Q: What is the target, and where does the binder sit?

A: It is a DUF1284 domain-containing protein from a Thermoprotei archaeon. The binder, a nanobody, covers a glutamate-rich patch of helices and loops. All structures and binding effects here are predicted by computation, not measured.

Q: The target sequence is: MARLRGHHLICLHFFKPEALGEAFASKARHVLSRLESGEPIIVVDDADEVCSACPYLRGDECAYSEGAEEEIKAMDRDALKLLGLEKGAVTTWSYVKEKVSNVIGEWRSKYCSECEWNKSCFGA

The starting nanobody, numbered sequentially rather than by an antibody scheme, is: EVQLVESGGGLVQAGGSLGLSCSASGLTSSRYSMGWYRQAPGKQREFVARIFANGHALYADTVKGRFTISRDNAKNTVYLQMNSLKPEDTAVYYCSSREGYLDQYWGQGTLVTVSS

Computed backbone of the complex, before any changes:
């Protein structure tokens, strides 16, 4: 089972993983291939498999800025609320993709306009 | 140069309320989110709340329902209304301004003391 946290359930449909370096890109492509092949997802609330190759991981926490992990957990909870999922739920990538298509406008409005990768994810 | 100046800190009884403000200067044409963090003695600085340029707010679980963040874009000012204060809320509260998710600026901090 692939472990994914809330905001990864939304952002990984759009994110270009090369933006975070080759180690991250290799891990993200591997995980995405498994998801697209139908591997079940378990929803988690901490660092997931994709985080393991992230340049901002410090120990078991995201550290893109001081105190970032608590902010990311708040974003994860909002992502799950939008998707109608809870921590510990088992789902599939195809089910999540369908839900994301319905909520991406709200997600973009809340979190993406200020994101450094907005243009890469959604731009022309 | 971005400068952030907090005010409103002080001593308050448990169960009471206190409002903090933070004025930003030196902001360019780029949009910024504004936030509050706090640091108790001997602890790491922790996230309290953030308000994005579009007005969406996030809160740490420990303050959700008790604290409200708001902003006045005309004044480049962010506010933190703190209600139902507890001794555990005692900390130096830092204002933060952030361009995107990675570039963060900090104020000098304002002390909040909640007595039992």
């Amino acid at each position: 089972m692939a472990r994914l946290r809330g905001h990864h359930l939304i952002c990984l449909h759009f994110f270009k993983p090369e933006a975070l370096g080759e180690a991250f890109a290799s891990k993200a492509r591997h995980v995405l291939s498994r998801l697209e092949s139908g591997e079940p997802i378990i929803v988690v609330d901490d660092a997931d498999e994709v985080c393991s190759a992230c340049p901002y991981l410090r120990g078991d926490e995201c550290a893109y800025s001081e105190g970032a992990e608590e902010e990311i957990k708040a974003m994860d909870r909002d992502a799950l609320k939008l998707l109608g999922l809870e921590k510990g739920a088992v789902t599939t990538w195809s089910y999540v993709k369908e839900k994301v298509s319905n909520v991406i406008g709200e997600w973009r409005s809340k979190y993406c306009s200020e994101c450094e990768w907005n243009k890469s994810c959604f731009g022309a | 140069e971005v400068q952030l100046v907090e005010s409103g800190g002080g001593l308050v009884q448990a169960g009471g309320s206190l409002g903090l403000s933070c004025s930003a200067s030196g902001l360019t044409s780029s949009r910024y989110s504004m936030g509050w963090y706090r640091q108790a003695p001997g602890k790491q600085r922790e996230f309290v709340a953030r308000i994005f340029a579009n007005g969406h707010a996030l809160y740490a679980d420990t303050v959700k329902g008790r604290f409200t963040i708001s902003r006045d874009n005309a004044k480049n000012t962010v506010y933190l209304q703190m209600n139902s204060l507890k001794p555990e809320d005692t900390a130096v509260y830092y204002c933060s301004s952030r361009e995107g998710y990675l570039d963060q600026y900090w104020g000098q901090g304002t002390l909040v003391t909640v007595s039992s």

Step 1 tries Y32T/Y101F on the nanobody. What happens?

A: Predicted affinity falls. CDR1 position 32 only grazes target Glu114 either way. In CDR3, Phe101 keeps the tyrosine's packing but lacks the hydroxyl that hydrogen-bonded to the backbone of target Tyr111, a possible cost.

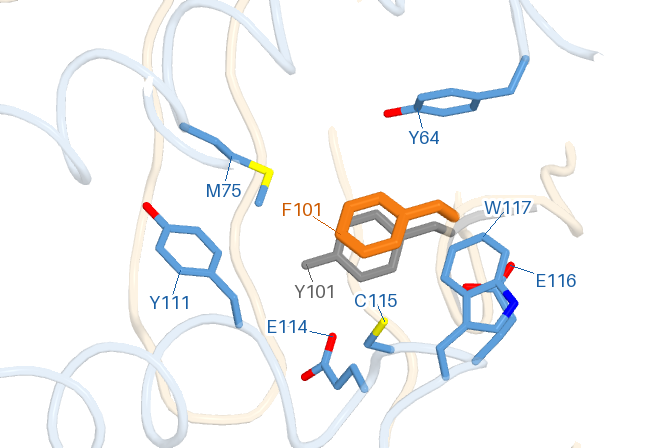
Y101F near target Tyr64, Met75 and Tyr111, with the old side chain gray, the new one orange and target residues blue. The close-ups each come from a single predicted structure, whose polar contacts are dashed; the text counts only contacts that most of the models share.

Q: What about L58M/G100N in step 2?

A: It comes out behind in the prediction. In CDR2, Met58 adds target Glu71 and Met75 to leucine's partners, Ala74 and Tyr111, while CDR3's Asn100 settles against target Glu116. These added contacts don't explain the loss.

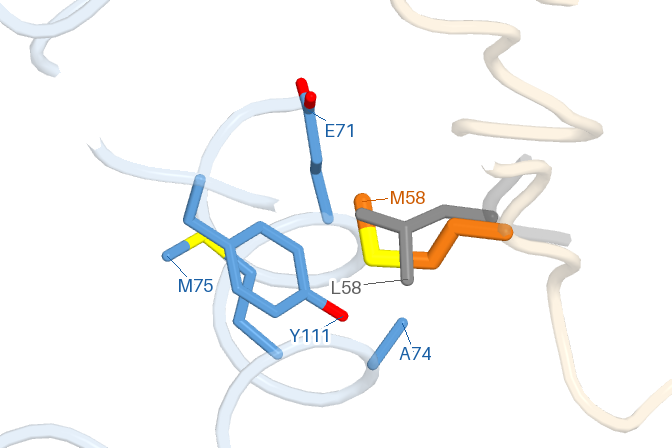
L58M beside target Glu71, Ala74, Met75 and Tyr111.

Q: Step 3 makes R50Y/F52P/L58I, all in CDR2.

A: Predicted affinity drops sharply, and no reliable complex emerges. Tyrosine cannot replace Arg50's salt bridge to target Glu71, and proline probably cannot cover target Tyr111 and Glu114 as Phe52 did.

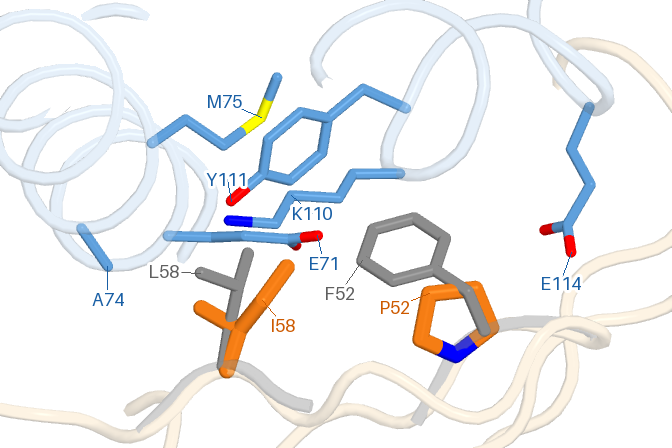
L58I and F52P laid onto the earlier pose, near target Glu71, Tyr111 and Glu114.

Q: And step 4, R31E/Y101F/L102Q?

A: Predicted affinity is lower. CDR1's Glu31 puts negative charge near target Glu114, which likely repels it. In CDR3, Phe101 now packs only against target Glu116, and Gln102 loses leucine's contacts with target Tyr56, Tyr64, Glu116 and Trp117.

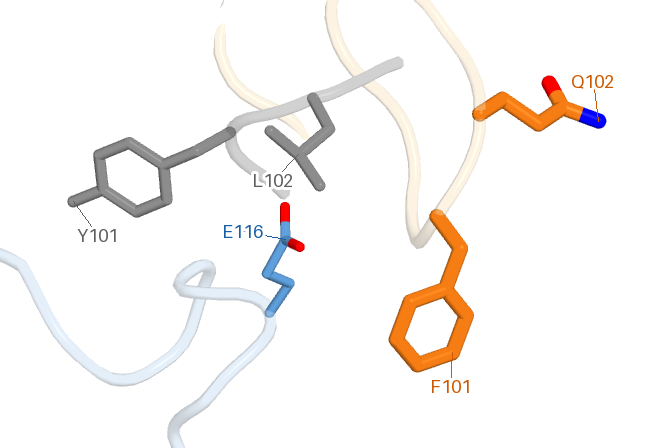
Y101F and L102Q near target Glu116, with the old binder laid onto the new pose.

Q: How does step 5, R31Y/A53N, fare?

A: It is expected to reduce affinity. Tyr31 gives up arginine's faint touch on target Ser113. CDR2's Asn53 keeps the backbone hydrogen bond to target Glu114 and adds packing, so the contacts offer no clear cause.

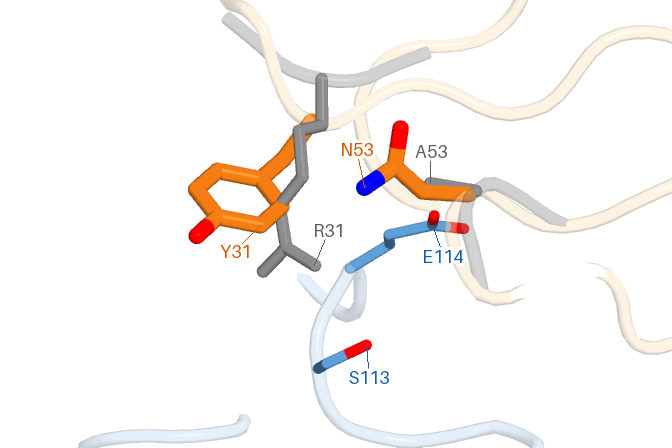
A53N and R31Y near target Ser113 and Glu114.

Q: Step 6 is F52L/R98N.

A: It comes out far behind in the prediction, with no dependable pose. The binder loses an aromatic ring against target Tyr111 and the salt bridge from CDR3's Arg98 to target Glu71. Either could matter.

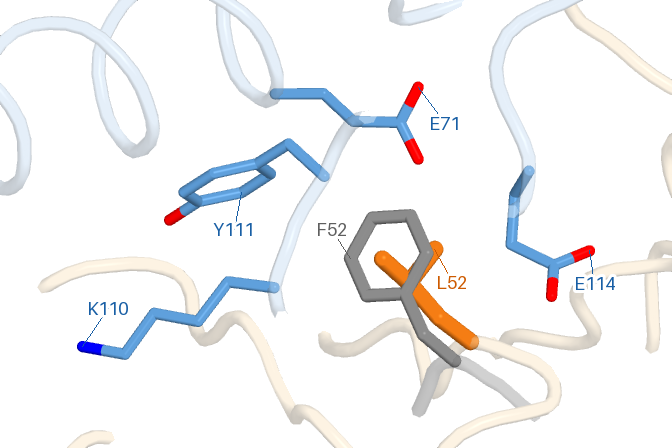
F52L with target Glu71, Lys110, Tyr111 and Glu114.

Q: What does F52R/Y101M/L102H do in step 7?

A: Predicted affinity falls steeply, and the binder's placement becomes uncertain. Both aromatics that met target Tyr111 become flexible chains, and the leucine against target Tyr64 and Trp117 turns more polar, plausibly undoing the packing.

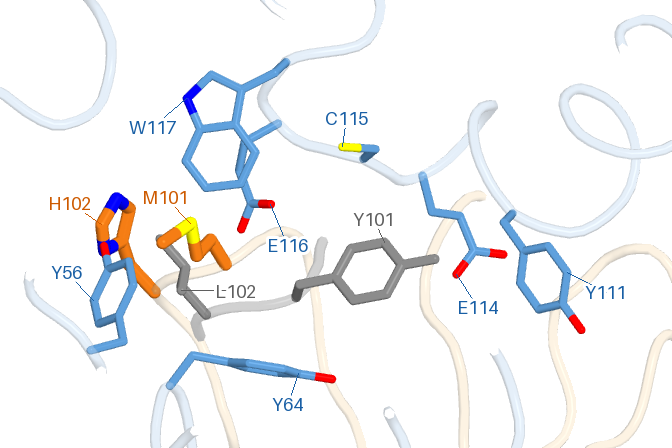
Y101M and L102H laid onto the earlier pose, near target Tyr64, Tyr111 and Trp117.

Q: Step 8 tries R50H/N54R/R98H.

A: Predicted affinity is much lower, without a trustworthy structure. Mostly neutral histidines replace both arginines paired with target Glu71, likely leaving its charge unmatched. CDR2's Asn54, which hydrogen-bonded to the backbone of target Ser109, goes too.

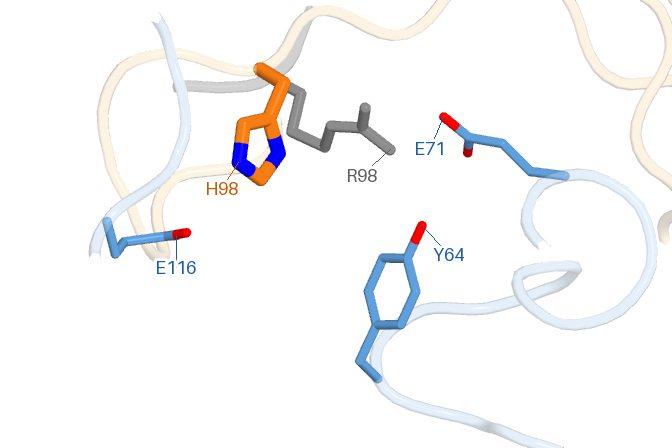
R98H laid onto the earlier pose, near target Tyr64, Glu71 and Glu116.

Q: And R31T/S33Y/A53Y in step 9?

A: It is expected to reduce affinity greatly, and no convincing pose results. CDR1's Ser33 and CDR2's Ala53 are small residues beside target Glu114, so two tyrosines may crowd it. Arg31 had only brushed the target.

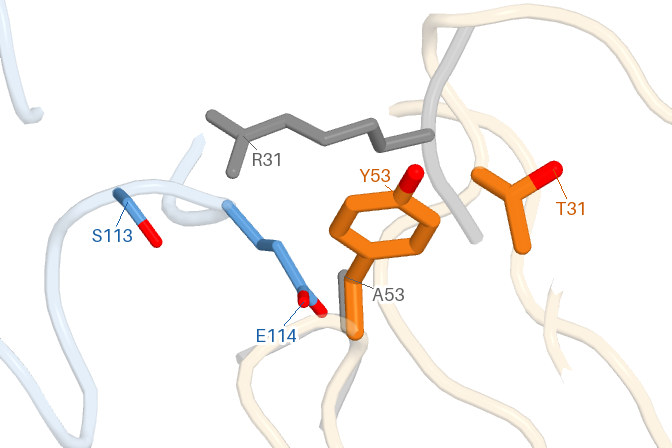
R31T and A53Y laid onto the earlier pose, near target Ser113 and Glu114.

Q: Step 10 makes S33T/Y59S.

A: Predicted affinity falls. Thr33 presses closer to target Glu114, while CDR2 position 59 stays marginal to target Ala74 and Arg77. The contacts leave the decline unexplained.

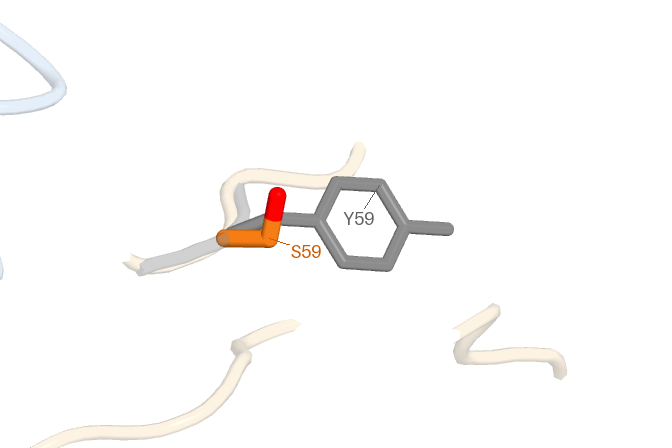
Y59S, with no target residue close enough to be drawn.

Q: What comes of N54E/H56D/L58N in step 11?

A: Predicted affinity is about unchanged, so the start remains the best design so far. In CDR2, Glu54 packs against target Lys110, Asp56 forms a salt bridge with it, and Asn58 hydrogen-bonds to it and to Tyr111. These gains may be offset by lost contacts, including binder Phe52's packing on target Glu114.

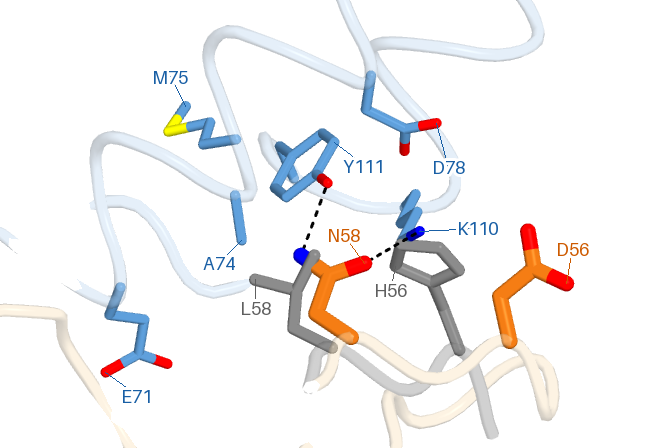
L58N and H56D near target Ala74, Lys110 and Tyr111.

Q: Step 12 is F52E/G100V.

A: It lands far behind in the prediction, with no credible complex. Glu52 would put an acid between target Glu71 and Glu114 in place of a packing ring, and Val100 adds bulk where glycine skimmed target Glu114 and Glu116.

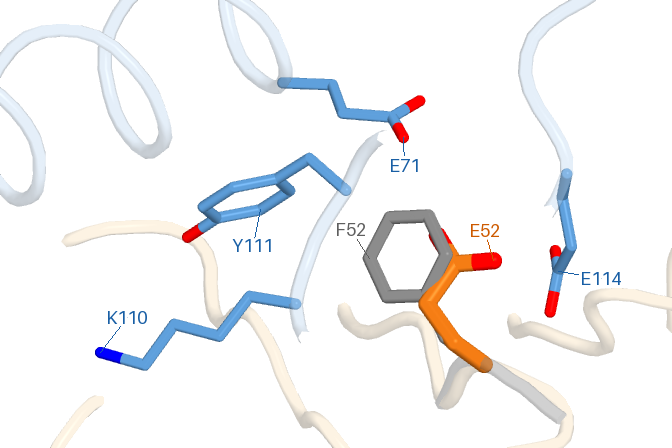
F52E laid onto the earlier pose, near target Glu71, Tyr111 and Glu114.

Q: How about F52Y/D103N in step 13?

A: Predicted affinity rises, making this the best design so far. Tyr52 keeps the ring against target Tyr111 and Glu114 and adds a hydrogen bond to Glu71. CDR3's Asn103 scarcely reaches target Glu116, but removing a negative charge near it may also help. Binder Ser33 now hydrogen-bonds to target Glu114, while Ala53 no longer does.

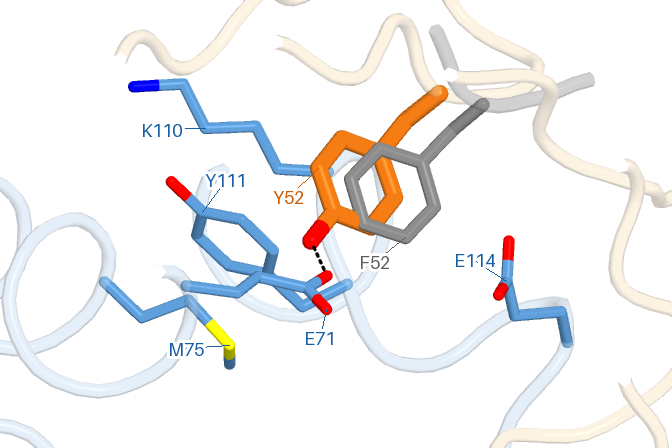
F52Y among target Glu71, Met75, Tyr111 and Glu114.

Q: Step 14 applies Y52H/L58T to that design.

A: Predicted affinity is far lower. His52 still packs but trades the hydrogen bond to target Glu71 for one to Glu114. The smaller Thr58 all but loses leucine's packing on target Ala74, Met75 and Tyr111, probably leaving that nonpolar patch poorly covered.

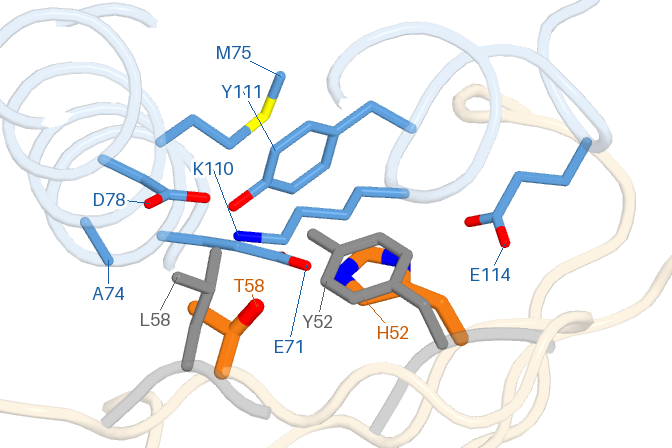
Y52H and L58T near target Glu71, Ala74, Met75 and Tyr111.

Q: And step 15, A57P/E99K/G100T?

A: It comes out ahead in the prediction and becomes the best design so far. In CDR3, Thr100 packs against target Glu114 and Glu116 and hydrogen-bonds to the latter, though glycine's backbone bond to Glu114 passes to binder Tyr101. Lys99 only grazes target Glu114, but reversing its charge should suit the acidic surface. CDR2's Pro57 makes no lasting contact. No single swap can be credited.

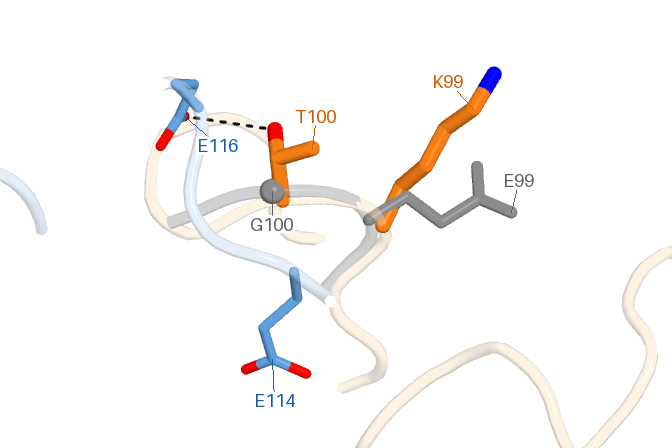
G100T and E99K beside target Glu114 and Glu116.

Q: Step 16 adds H56Q/L102P.

A: This is expected to enhance affinity, and it becomes the best design so far. Gln56 keeps packing on target Lys110 but leaves Tyr111, and Pro102 retains only target Tyr64. Elsewhere, the binder's framework Tyr37 gains a hydrogen bond to target Glu71, and its Pro57 backbone gains one to Lys110. Those bonds or a stiffer CDR3 may outweigh the losses.

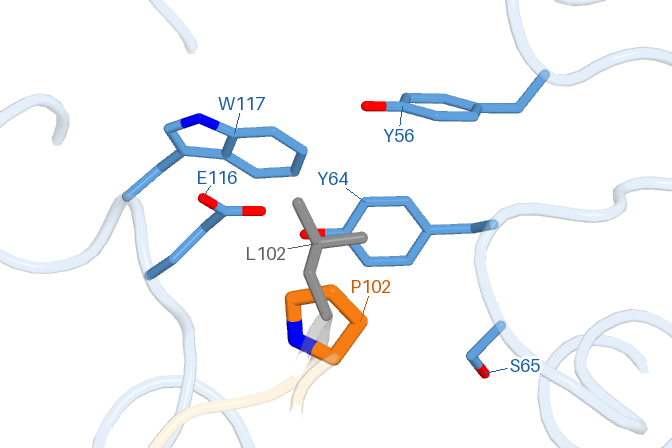
L102P near target Tyr56, Tyr64, Glu116 and Trp117.

Q: What about Y59F/R98K in step 17?

A: Predicted affinity falls a long way. Position 59 stays peripheral, but Lys98 loses arginine's salt bridges to target Glu71 and Glu114. The charge is the same, so arginine's reach and forked tip probably matter.

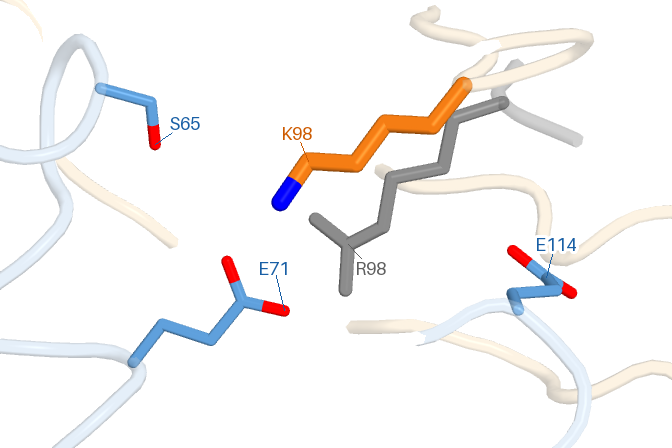
R98K near target Ser65, Glu71 and Glu114.

Q: Which design is best overall?

A: The one from step 16, carrying F52Y/H56Q/A57P/E99K/G100T/L102P/D103N. Its predicted affinity is far higher than the start's, and its interface is modelled with confidence.

Its sequence is: EVQLVESGGGLVQAGGSLGLSCSASGLTSSRYSMGWYRQAPGKQREFVARIYANGQPLYADTVKGRFTISRDNAKNTVYLQMNSLKPEDTAVYYCSSRKTYPNQYWGQGTLVTVSS

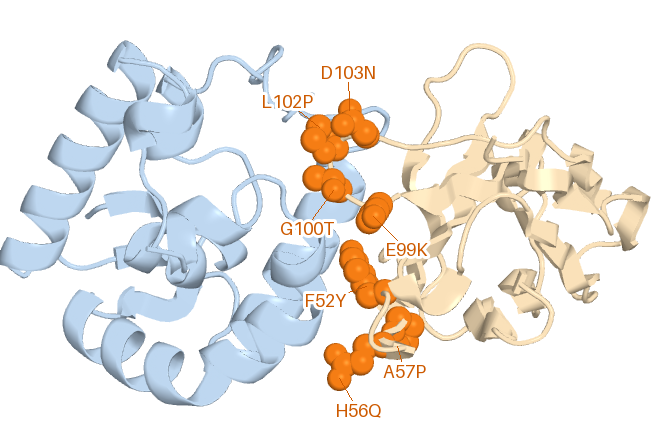
The final complex, with the target pale blue, the binder pale orange and side chains that differ from the start as orange spheres.

Q: What does this target want from a binder?

A: The predictions favor positive charges and hydrogen-bond donors facing its glutamates. Binder Arg50, Arg98, Tyr37 and Tyr52 converge on target Glu71, Arg98 and Ser33 engage Glu114, and framework Arg45 pairs with Glu66.

They also favor aromatic and nonpolar packing: binder Tyr52 and Leu58 against target Tyr111, Tyr101 and Pro102 against Tyr64, and framework Phe47 against Glu70 and Glu71. Threonine fits at binder position 100 beside target Glu116, while positions 54 and 56 accept varied polar side chains near target Lys110.

Since swaps always came in groups, the cautions are inferences. The predictions argue against replacing either arginine at 50 or 98, losing the six-membered ring at 52 or the tyrosine at 101, adding bulk at 33 and 53, and placing acids near target Glu71 or Glu114.